Mutations in a nanobody directed at a YraN family protein

The target is a YraN family protein from Levyella. Its site combines a largely hydrophobic helical surface with neighbouring loops.

Target sequence: MSTTLQGRNAEQAVAALYQEHGYQILEHNFRSRHGEIDIIAARGQTLHFIEVKARTNKRYAYPQEAVCAWKRRRLSLTALYYLVRHPYLPYAVYLFDVAEVYLQQRRIRVLQNAFPMESSRWMS

Starting nanobody sequence: QVQLVESGGGLVQAGGSLRLSCAASGITENIFEMGWYRQAPGKERELVAGIVTAFPFTYYADSVKGRFTISRDNAKNTVYLQMNSLKPEDTAVYYCAAEFVDDFDLLYWGQGTQVTVSS

A model of the two together, with the target as the first chain:
């Protein structure tokens, strides 16, 4: 419960940051059978699927930031589900963002377009 | 309501190949994805592979990646599973499943087709 509350606070901060930069927040905690997307936001013709990570402030750098393949697959499937559920949205570009919230420093770092849609799109 | 009919199962020696088919009929509008699951005796049903209908997006269980290929015939609402390099561990009943866009926590299942891989 307390971890979930901290996550909601981090999500609210990220949403506010995106709104300050001209994004419209379309969804919080959008779910599919495969998983959940923390925030969905849009600006112009670009739709952003945002993963929020809360981090502690430590002296050493966070050793690994990558969203693992398992998580990328689940986010991709959930994003595709959203697109099919909302066929009226006129977006041409879909991006996955990672927003890191450093709770003690009260800082947010956003890595837009952090990873591509995870699929078998590599023809192998 | 939708009807899913699997075919193509059978007995094959290890190292061999089989191709499963799943034909969807009845009300097939707004299918979000179709997929294959399998259940070995005494085990829980597990994902094998899936394909999203509106986008060129497929996914696989780690245990079959590189050996199995899922594909779809858009014109026929038919999904295929090409199974190569079969192992005895692949022995199971294979089920076709579909998820509809507006029914997001419910999978519709076929009756299954038996695949048996002998060593």
């Amino acid at each position: 419960m307390s971890t979930t509350l901290q996550g909601r606070n981090a999500e609210q901060a990220v949403a506010a940051l995106y709104q300050e930069h001209g994004y419209q927040i379309l969804e919080h905690n959008f779910r599919s059978r495969h998983g959940e997307i923390d925030i969905i936001a849009a600006r112009g013709q670009t739709l952003h699927f945002i993963e929020v990570k809360a981090r502690t402030n430590k002296r050493y750098a966070y050793p690994q930031e990558a969203v693992c393949a398992w998580k990328r697959r689940r986010l991709s499937l959930t994003a595709l589900y959203y697109l099919v559920r909302h066929p009226y949205l006129p977006y041409a570009v879909y991006l996955f963002d990672v927003a890191e919230v450093y709770l003690q420093q009260r800082r947010i770092r956003v890595l837009q377009n952090a990873f591509p849609m995870e699929s078998s799109r590599w023809m192998s | 309501q939708v009807q899913l009919v699997e075919s193509g199962g059978g007995l094959v020696q290890a190292g061999g190949s089989l191709r499963l088919s799943c034909a969807a009929s009845g009300i097939t509008e707004n299918i979000f994805e179709m997929g294959w699951y399998r259940q070995a005796p005494g085990k829980e049903r597990e994902l094998v592979a899936g394909i999203v209908t509106a986008f060129p997006f497929t996914y696989y269980a780690d245990s079959v990646k590189g050996r199995f290929t899922i594909s779809r015939d858009n014109a026929k609402n038919t999904v295929y599973l090409q199974m190569n390099s079969l192992k005895p561990e692949d022995t199971a009943v294979y089920y076709c499943a579909a998820e509809f866009v507006d029914d997001f926590d419910l999978l519709y299942w076929g009756q299954g087709t038996q695949v048996t891989v002998s060593s």

The target's helical surface includes Arg73, Leu77, Leu80, Tyr81 and Val84, while its loops supply Arg33, His34 and the stretch from Met117 to Ser124. Numbering is sequential along each chain, with no antibody scheme. All structures and binding outcomes here come from computation, not measurement. Each trial mutates the nanobody and is compared with the parent sequence, meaning the best design so far.

What happens when p.Phe32Ser and p.Glu33Asp in CDR1 are combined with p.Tyr59Ser in CDR2?

Prediction: The combination is predicted to be severely damaging, leaving no reliable pose. In the parent sequence, Phe32 rests against target Leu80, Tyr81 and Val84, Glu33 bonds with target Arg33 and His34, and Tyr59 meets target His34, Arg73 and Leu77. Shorter side chains probably cannot reach these partners.

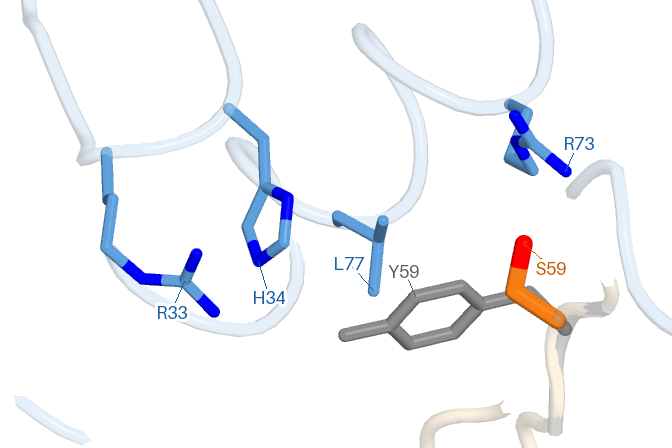
Close-up of p.Tyr59Ser, with the old side chain gray, the new one orange, and target Arg33, His34, Arg73 and Leu77 blue. Each close-up shows one of several predicted models, with close polar atoms joined by dashes; only those that persist from model to model count as bonds in the text.

What does p.Phe32Leu do alone?

Prediction: Predicted affinity decreases sharply, and the nanobody cannot be placed with confidence. Leucine is still hydrophobic, so target Leu80, Tyr81 and Val84 appear to need the larger, flat aromatic ring.

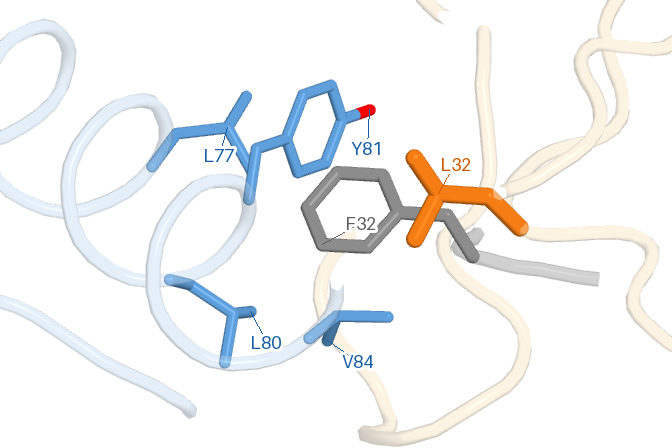
Shown is p.Phe32Leu with target Leu77, Leu80, Tyr81 and Val84.

How does p.Asp105Gly in CDR3 fare?

Prediction: It is predicted to be advantageous and enters the parent sequence. Both residues only graze target Arg33, so contacts do not explain the gain. Glycine may let the loop settle more comfortably.

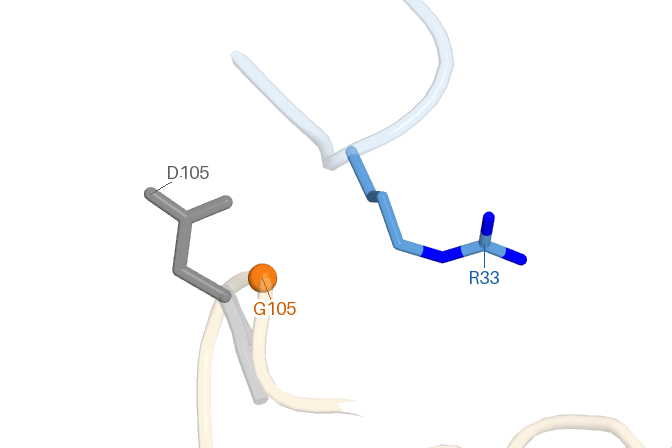
The mutation p.Asp105Gly appears beside target Arg33.

What follows from p.Val52Pro and p.Tyr59Leu in CDR2, with p.Leu107Gly in CDR3?

Prediction: Together they are predicted to weaken binding greatly, and no dependable complex emerges. Beforehand, Val52 touches target Leu80, Tyr59 meets target His34, Arg73 and Leu77, and Leu107 lies against target Arg33. Lost packing or backbone strain from proline could be responsible.

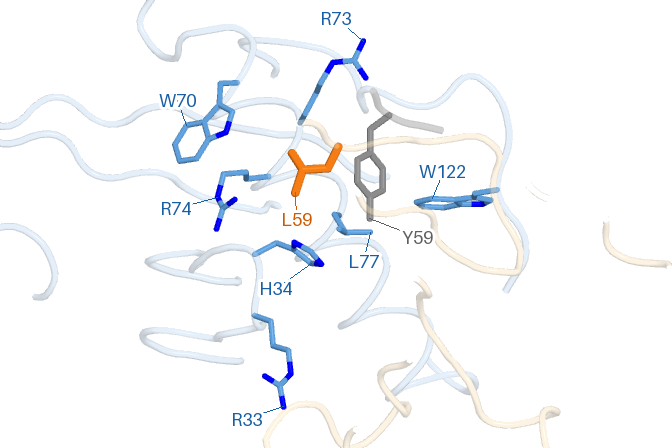
Here p.Tyr59Leu is drawn with target residues including His34, Arg73 and Leu77.

How do the CDR3 mutations p.Val101Ile, p.Phe104Pro and p.Leu106Tyr affect binding?

Prediction: Predicted affinity increases, and all three are carried forward. Like valine, Ile101 makes a backbone hydrogen bond to target Tyr81 and contacts target Val84 and Arg85. Pro104 keeps phenylalanine's contact with target Tyr81 but gives up target Arg31 and Ser32. Position 106 has no lasting partner before or after. Fuller packing or a stiffer loop may help, but no mutation can be credited alone.

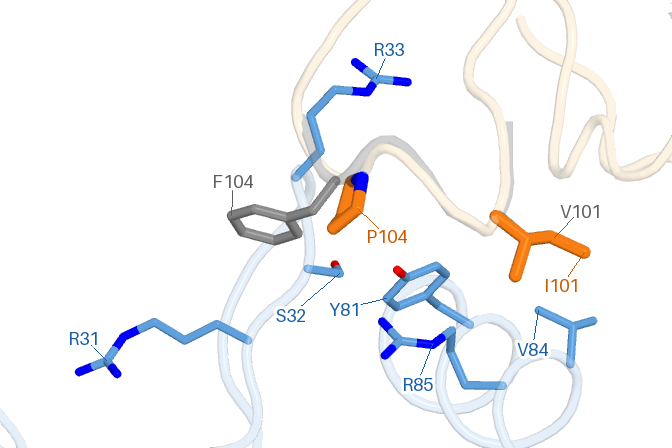
Both p.Val101Ile and p.Phe104Pro appear with target residues including Tyr81, Val84 and Arg85.

What is the effect of p.Phe32Tyr, p.Phe57Tyr, p.Glu99Lys and p.Leu107Phe, spread across the CDRs?

Prediction: This set is predicted to be highly damaging, with no trustworthy pose. Lys99 puts a positive charge where glutamate forms a salt bridge with target Arg33, plausibly causing repulsion. The other mutations enlarge side chains already in contact: Phe32 and Phe57 around target Leu80, and Leu107 against target Arg33. Their separate effects are unresolved.

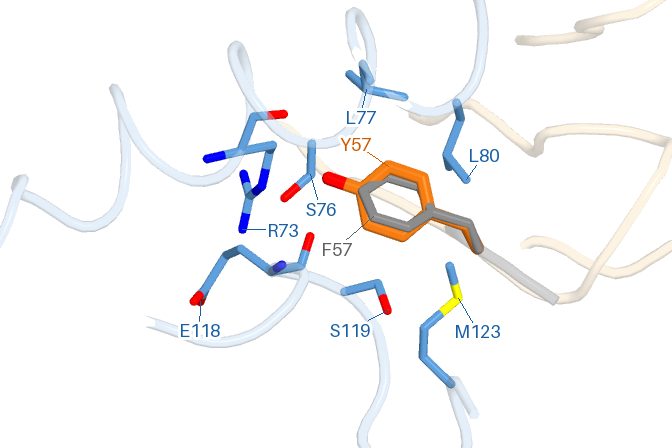
Overlaid on the parent pose, p.Phe57Tyr appears near target Ser76, Leu77, Leu80 and Glu118.

What about p.Phe57Leu and p.Tyr59Val in CDR2, plus p.Pro104Lys and p.Gly105Phe in CDR3?

Prediction: Predicted affinity decreases steeply, and the binding arrangement becomes uncertain. Phe57 ordinarily spans the target's helix and its Met117 to Ser119 segment, with Tyr59 also against the helix, so removing both rings may leave gaps. The CDR3 mutations also add bulk near target Tyr81 and Arg33.

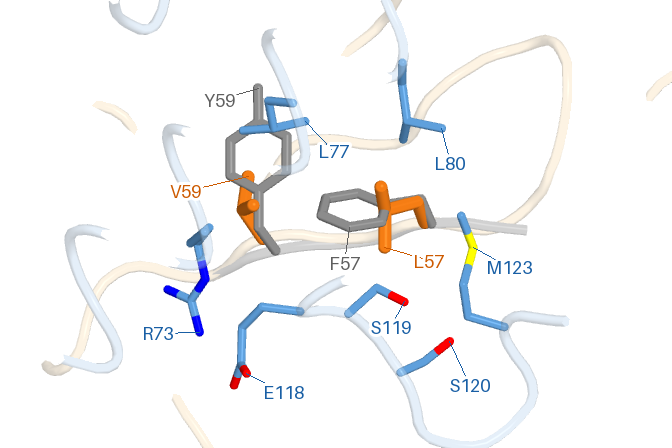
The parent pose frames p.Phe57Leu and p.Tyr59Val with target Arg73, Leu77, Leu80 and Glu118.

How does the nanobody respond to p.Phe32Met, p.Phe55Tyr, p.Gly105Leu and p.Leu107Phe?

Prediction: They are predicted to weaken binding drastically, yielding no convincing placement. Methionine removes the CDR1 ring, while Tyr55 brings a hydroxyl to the CDR2 contact with hydrophobic target Leu80, Leu83 and Val84. Either could hurt, as could crowding near target Arg33 from the larger CDR3 residues.

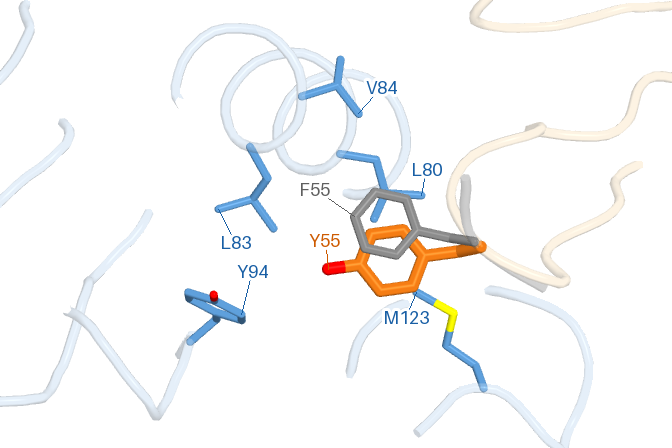
Superimposed on the parent pose, p.Phe55Tyr sits by target Leu80, Leu83 and Val84.

What comes of p.Thr53Ile, p.Ala54Lys, p.Pro56Gly and p.Phe57Tyr, all in CDR2?

Prediction: The group is predicted to strengthen binding and joins the parent sequence. Tyr57 keeps phenylalanine's contacts, reaches target Trp122 and hydrogen bonds to the backbone of target Glu118. Lys54 leans on target Val84, which alanine only skims. Position 56 stays marginal, and position 53 still has no stable contact. Nearby, Val52 gains contact with target Leu80, and Phe55 with target Trp122. The new hydrogen bond is a plausible contributor, though this trial does not isolate it.

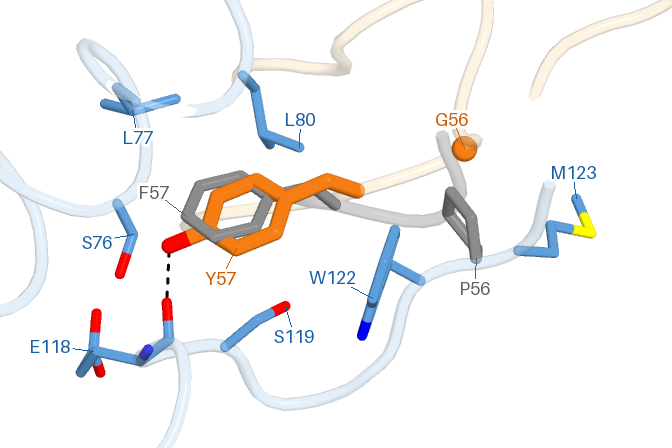
Shown are p.Phe57Tyr and p.Pro56Gly with target residues including Leu80, Glu118 and Trp122.

What does p.Glu33Ser do in CDR1?

Prediction: It is predicted to be damaging. Serine loses glutamate's salt bridge to target Arg33 and hydrogen bond to target His34, probably because it is short and uncharged. Nanobody Glu99 gains a hydrogen bond to target His34 but loses its own salt bridge. The contacts of Tyr57 with target Trp122 and Pro104 with target Tyr81 also lapse.

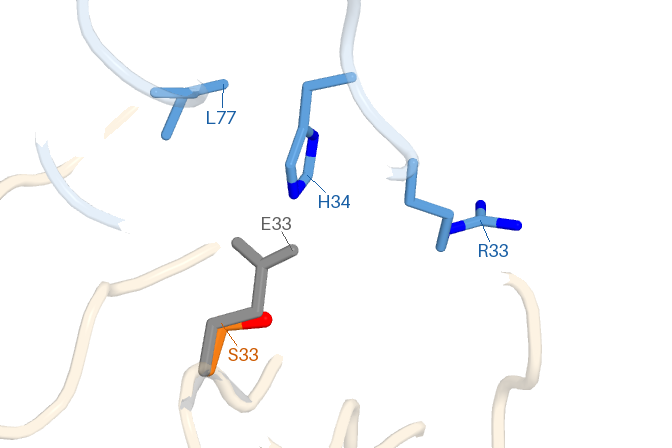
Target Arg33, His34 and Leu77 are drawn around p.Glu33Ser.

How does p.Glu33Leu compare with the parent sequence?

Prediction: Predicted affinity decreases. Leucine still touches target His34 but makes neither polar bond, suggesting that bulk cannot replace the carboxylate. Although Glu99 gains a hydrogen bond to target His34, framework Tyr37 loses its bond to target Arg33. Phe55 also parts from target Trp122, and Pro104 from target Tyr81.

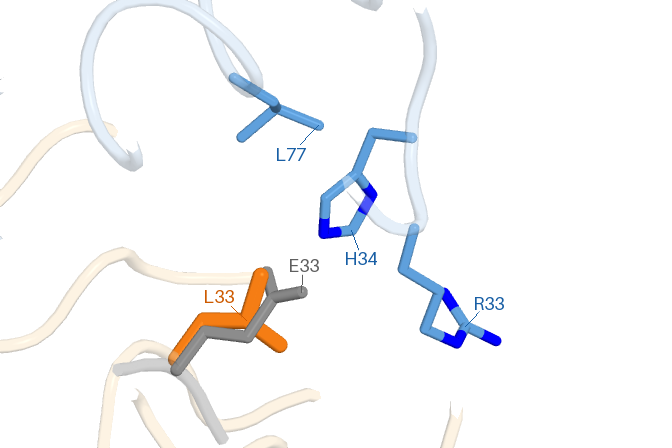
Here p.Glu33Leu appears with target Arg33, His34 and Leu77.

What results from p.Phe32Leu, p.Glu33Gly, p.Tyr57Phe and p.Ile101Val together?

Prediction: The set is predicted to be very damaging, with no credible pose. It repeats the unfavorable leucine at position 32, removes the carboxylate facing target Arg33 and deletes the hydroxyl near target Glu118. Val101 restores the starting residue beside target Val84. The leucine alone might suffice to explain the loss.

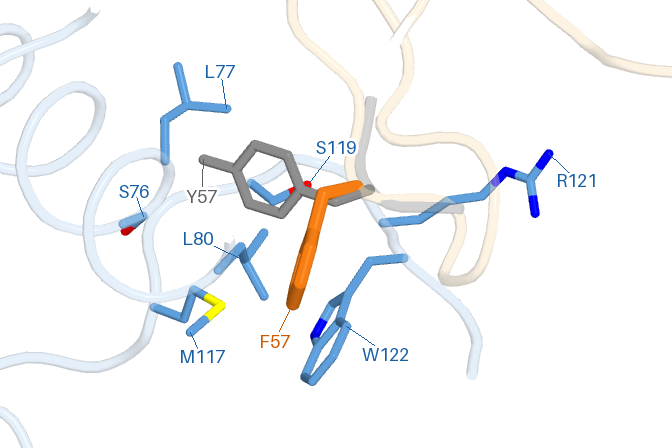
Laid onto the parent pose, p.Tyr57Phe appears with target Leu77, Leu80, Met117 and Trp122.

How do p.Phe100Leu, p.Asp103Glu and p.Pro104Ser fare in CDR3?

Prediction: They are predicted to be tolerated, with essentially no change, and are not carried forward. Positions 100 and 103 lack persistent target contacts in either form, and Ser104 meets target Tyr81 as proline does, which may explain the neutrality.

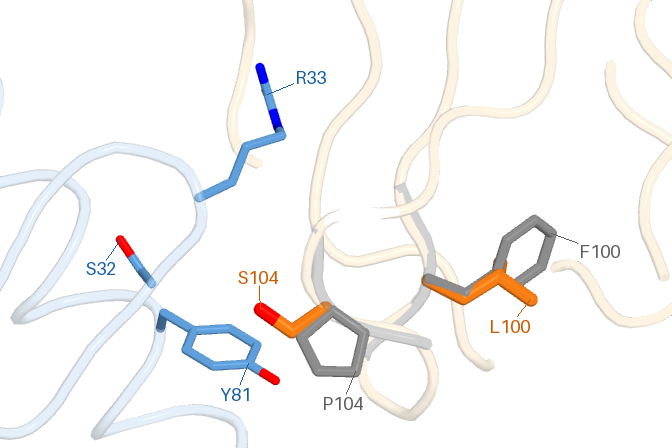
Target Ser32, Arg33 and Tyr81 accompany p.Pro104Ser and p.Phe100Leu.

What happens with p.Phe55Ala, p.Tyr57Phe and p.Tyr59Ile in CDR2?

Prediction: Predicted affinity decreases greatly, and no well-defined complex forms. The mutations remove the Phe55 ring from target Leu80, Leu83, Val84 and Trp122, the Tyr59 ring from target Arg73 and Leu77, and the Tyr57 hydroxyl from beside target Glu118. Reduced coverage of the helix is a likely cause.

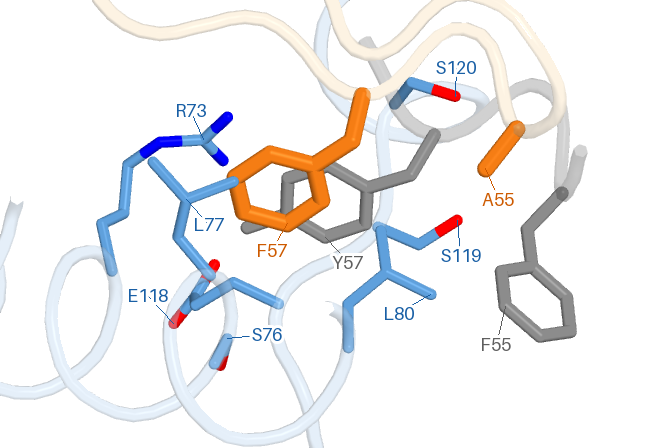
Both p.Tyr57Phe and p.Phe55Ala are shown with target residues including Leu77, Leu80 and Glu118.

What is the effect of p.Thr58Val in CDR2?

Prediction: Predicted affinity is about unchanged, and the parent sequence stays. Threonine's backbone hydrogen bond to target Ser119 gives way to valine's contact with target Met123, while Phe55 loses touch with target Trp122. These shifts may roughly cancel.

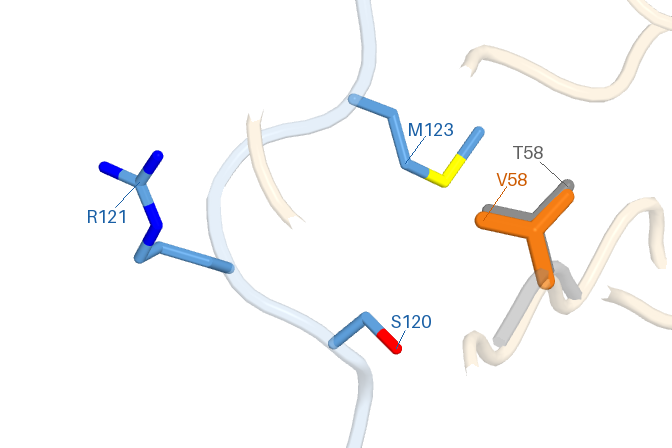
The view shows p.Thr58Val with target Ser120, Arg121 and Met123.

The best design overall carries p.Thr53Ile, p.Ala54Lys, p.Pro56Gly, p.Phe57Tyr, p.Val101Ile, p.Phe104Pro, p.Asp105Gly and p.Leu106Tyr. It has a confidently modelled interface and is predicted to bind far more strongly than the starting nanobody.

Final sequence: QVQLVESGGGLVQAGGSLRLSCAASGITENIFEMGWYRQAPGKERELVAGIVIKFGYTYYADSVKGRFTISRDNAKNTVYLQMNSLKPEDTAVYYCAAEFIDDPGYLYWGQGTQVTVSS

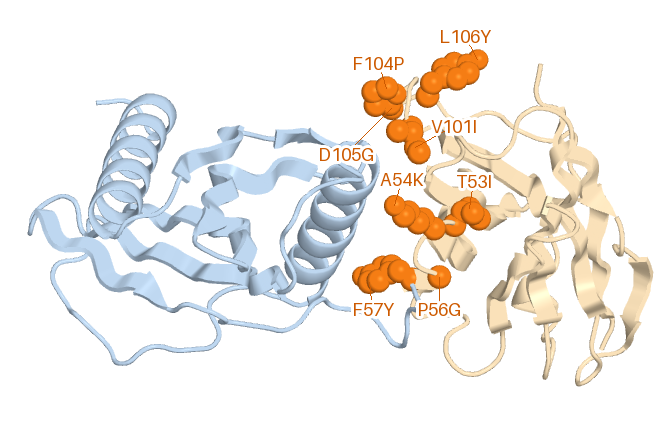
The final complex shows the target in pale blue, the nanobody in pale orange and the mutated side chains as orange spheres.

For this target, the predictions favor aromatic coverage of the helix by nanobody Phe32, Phe55, Tyr57 and Tyr59, with Tyr57 also bonding to the target backbone. Of these, only Phe32 is tested alone. They also favor acidic Glu33 and Glu99 facing target Arg33, supported by Tyr37 and Leu107, along with hydrophobic Ile101 against target Val84 and glycine at position 105. Nanobody positions 58, 100, 103 and 104 appear to allow some variation. The changes to avoid are replacing the Phe32 ring, removing the Glu33 carboxylate and, less certainly, stripping rings from CDR2 or reversing the charge at position 99.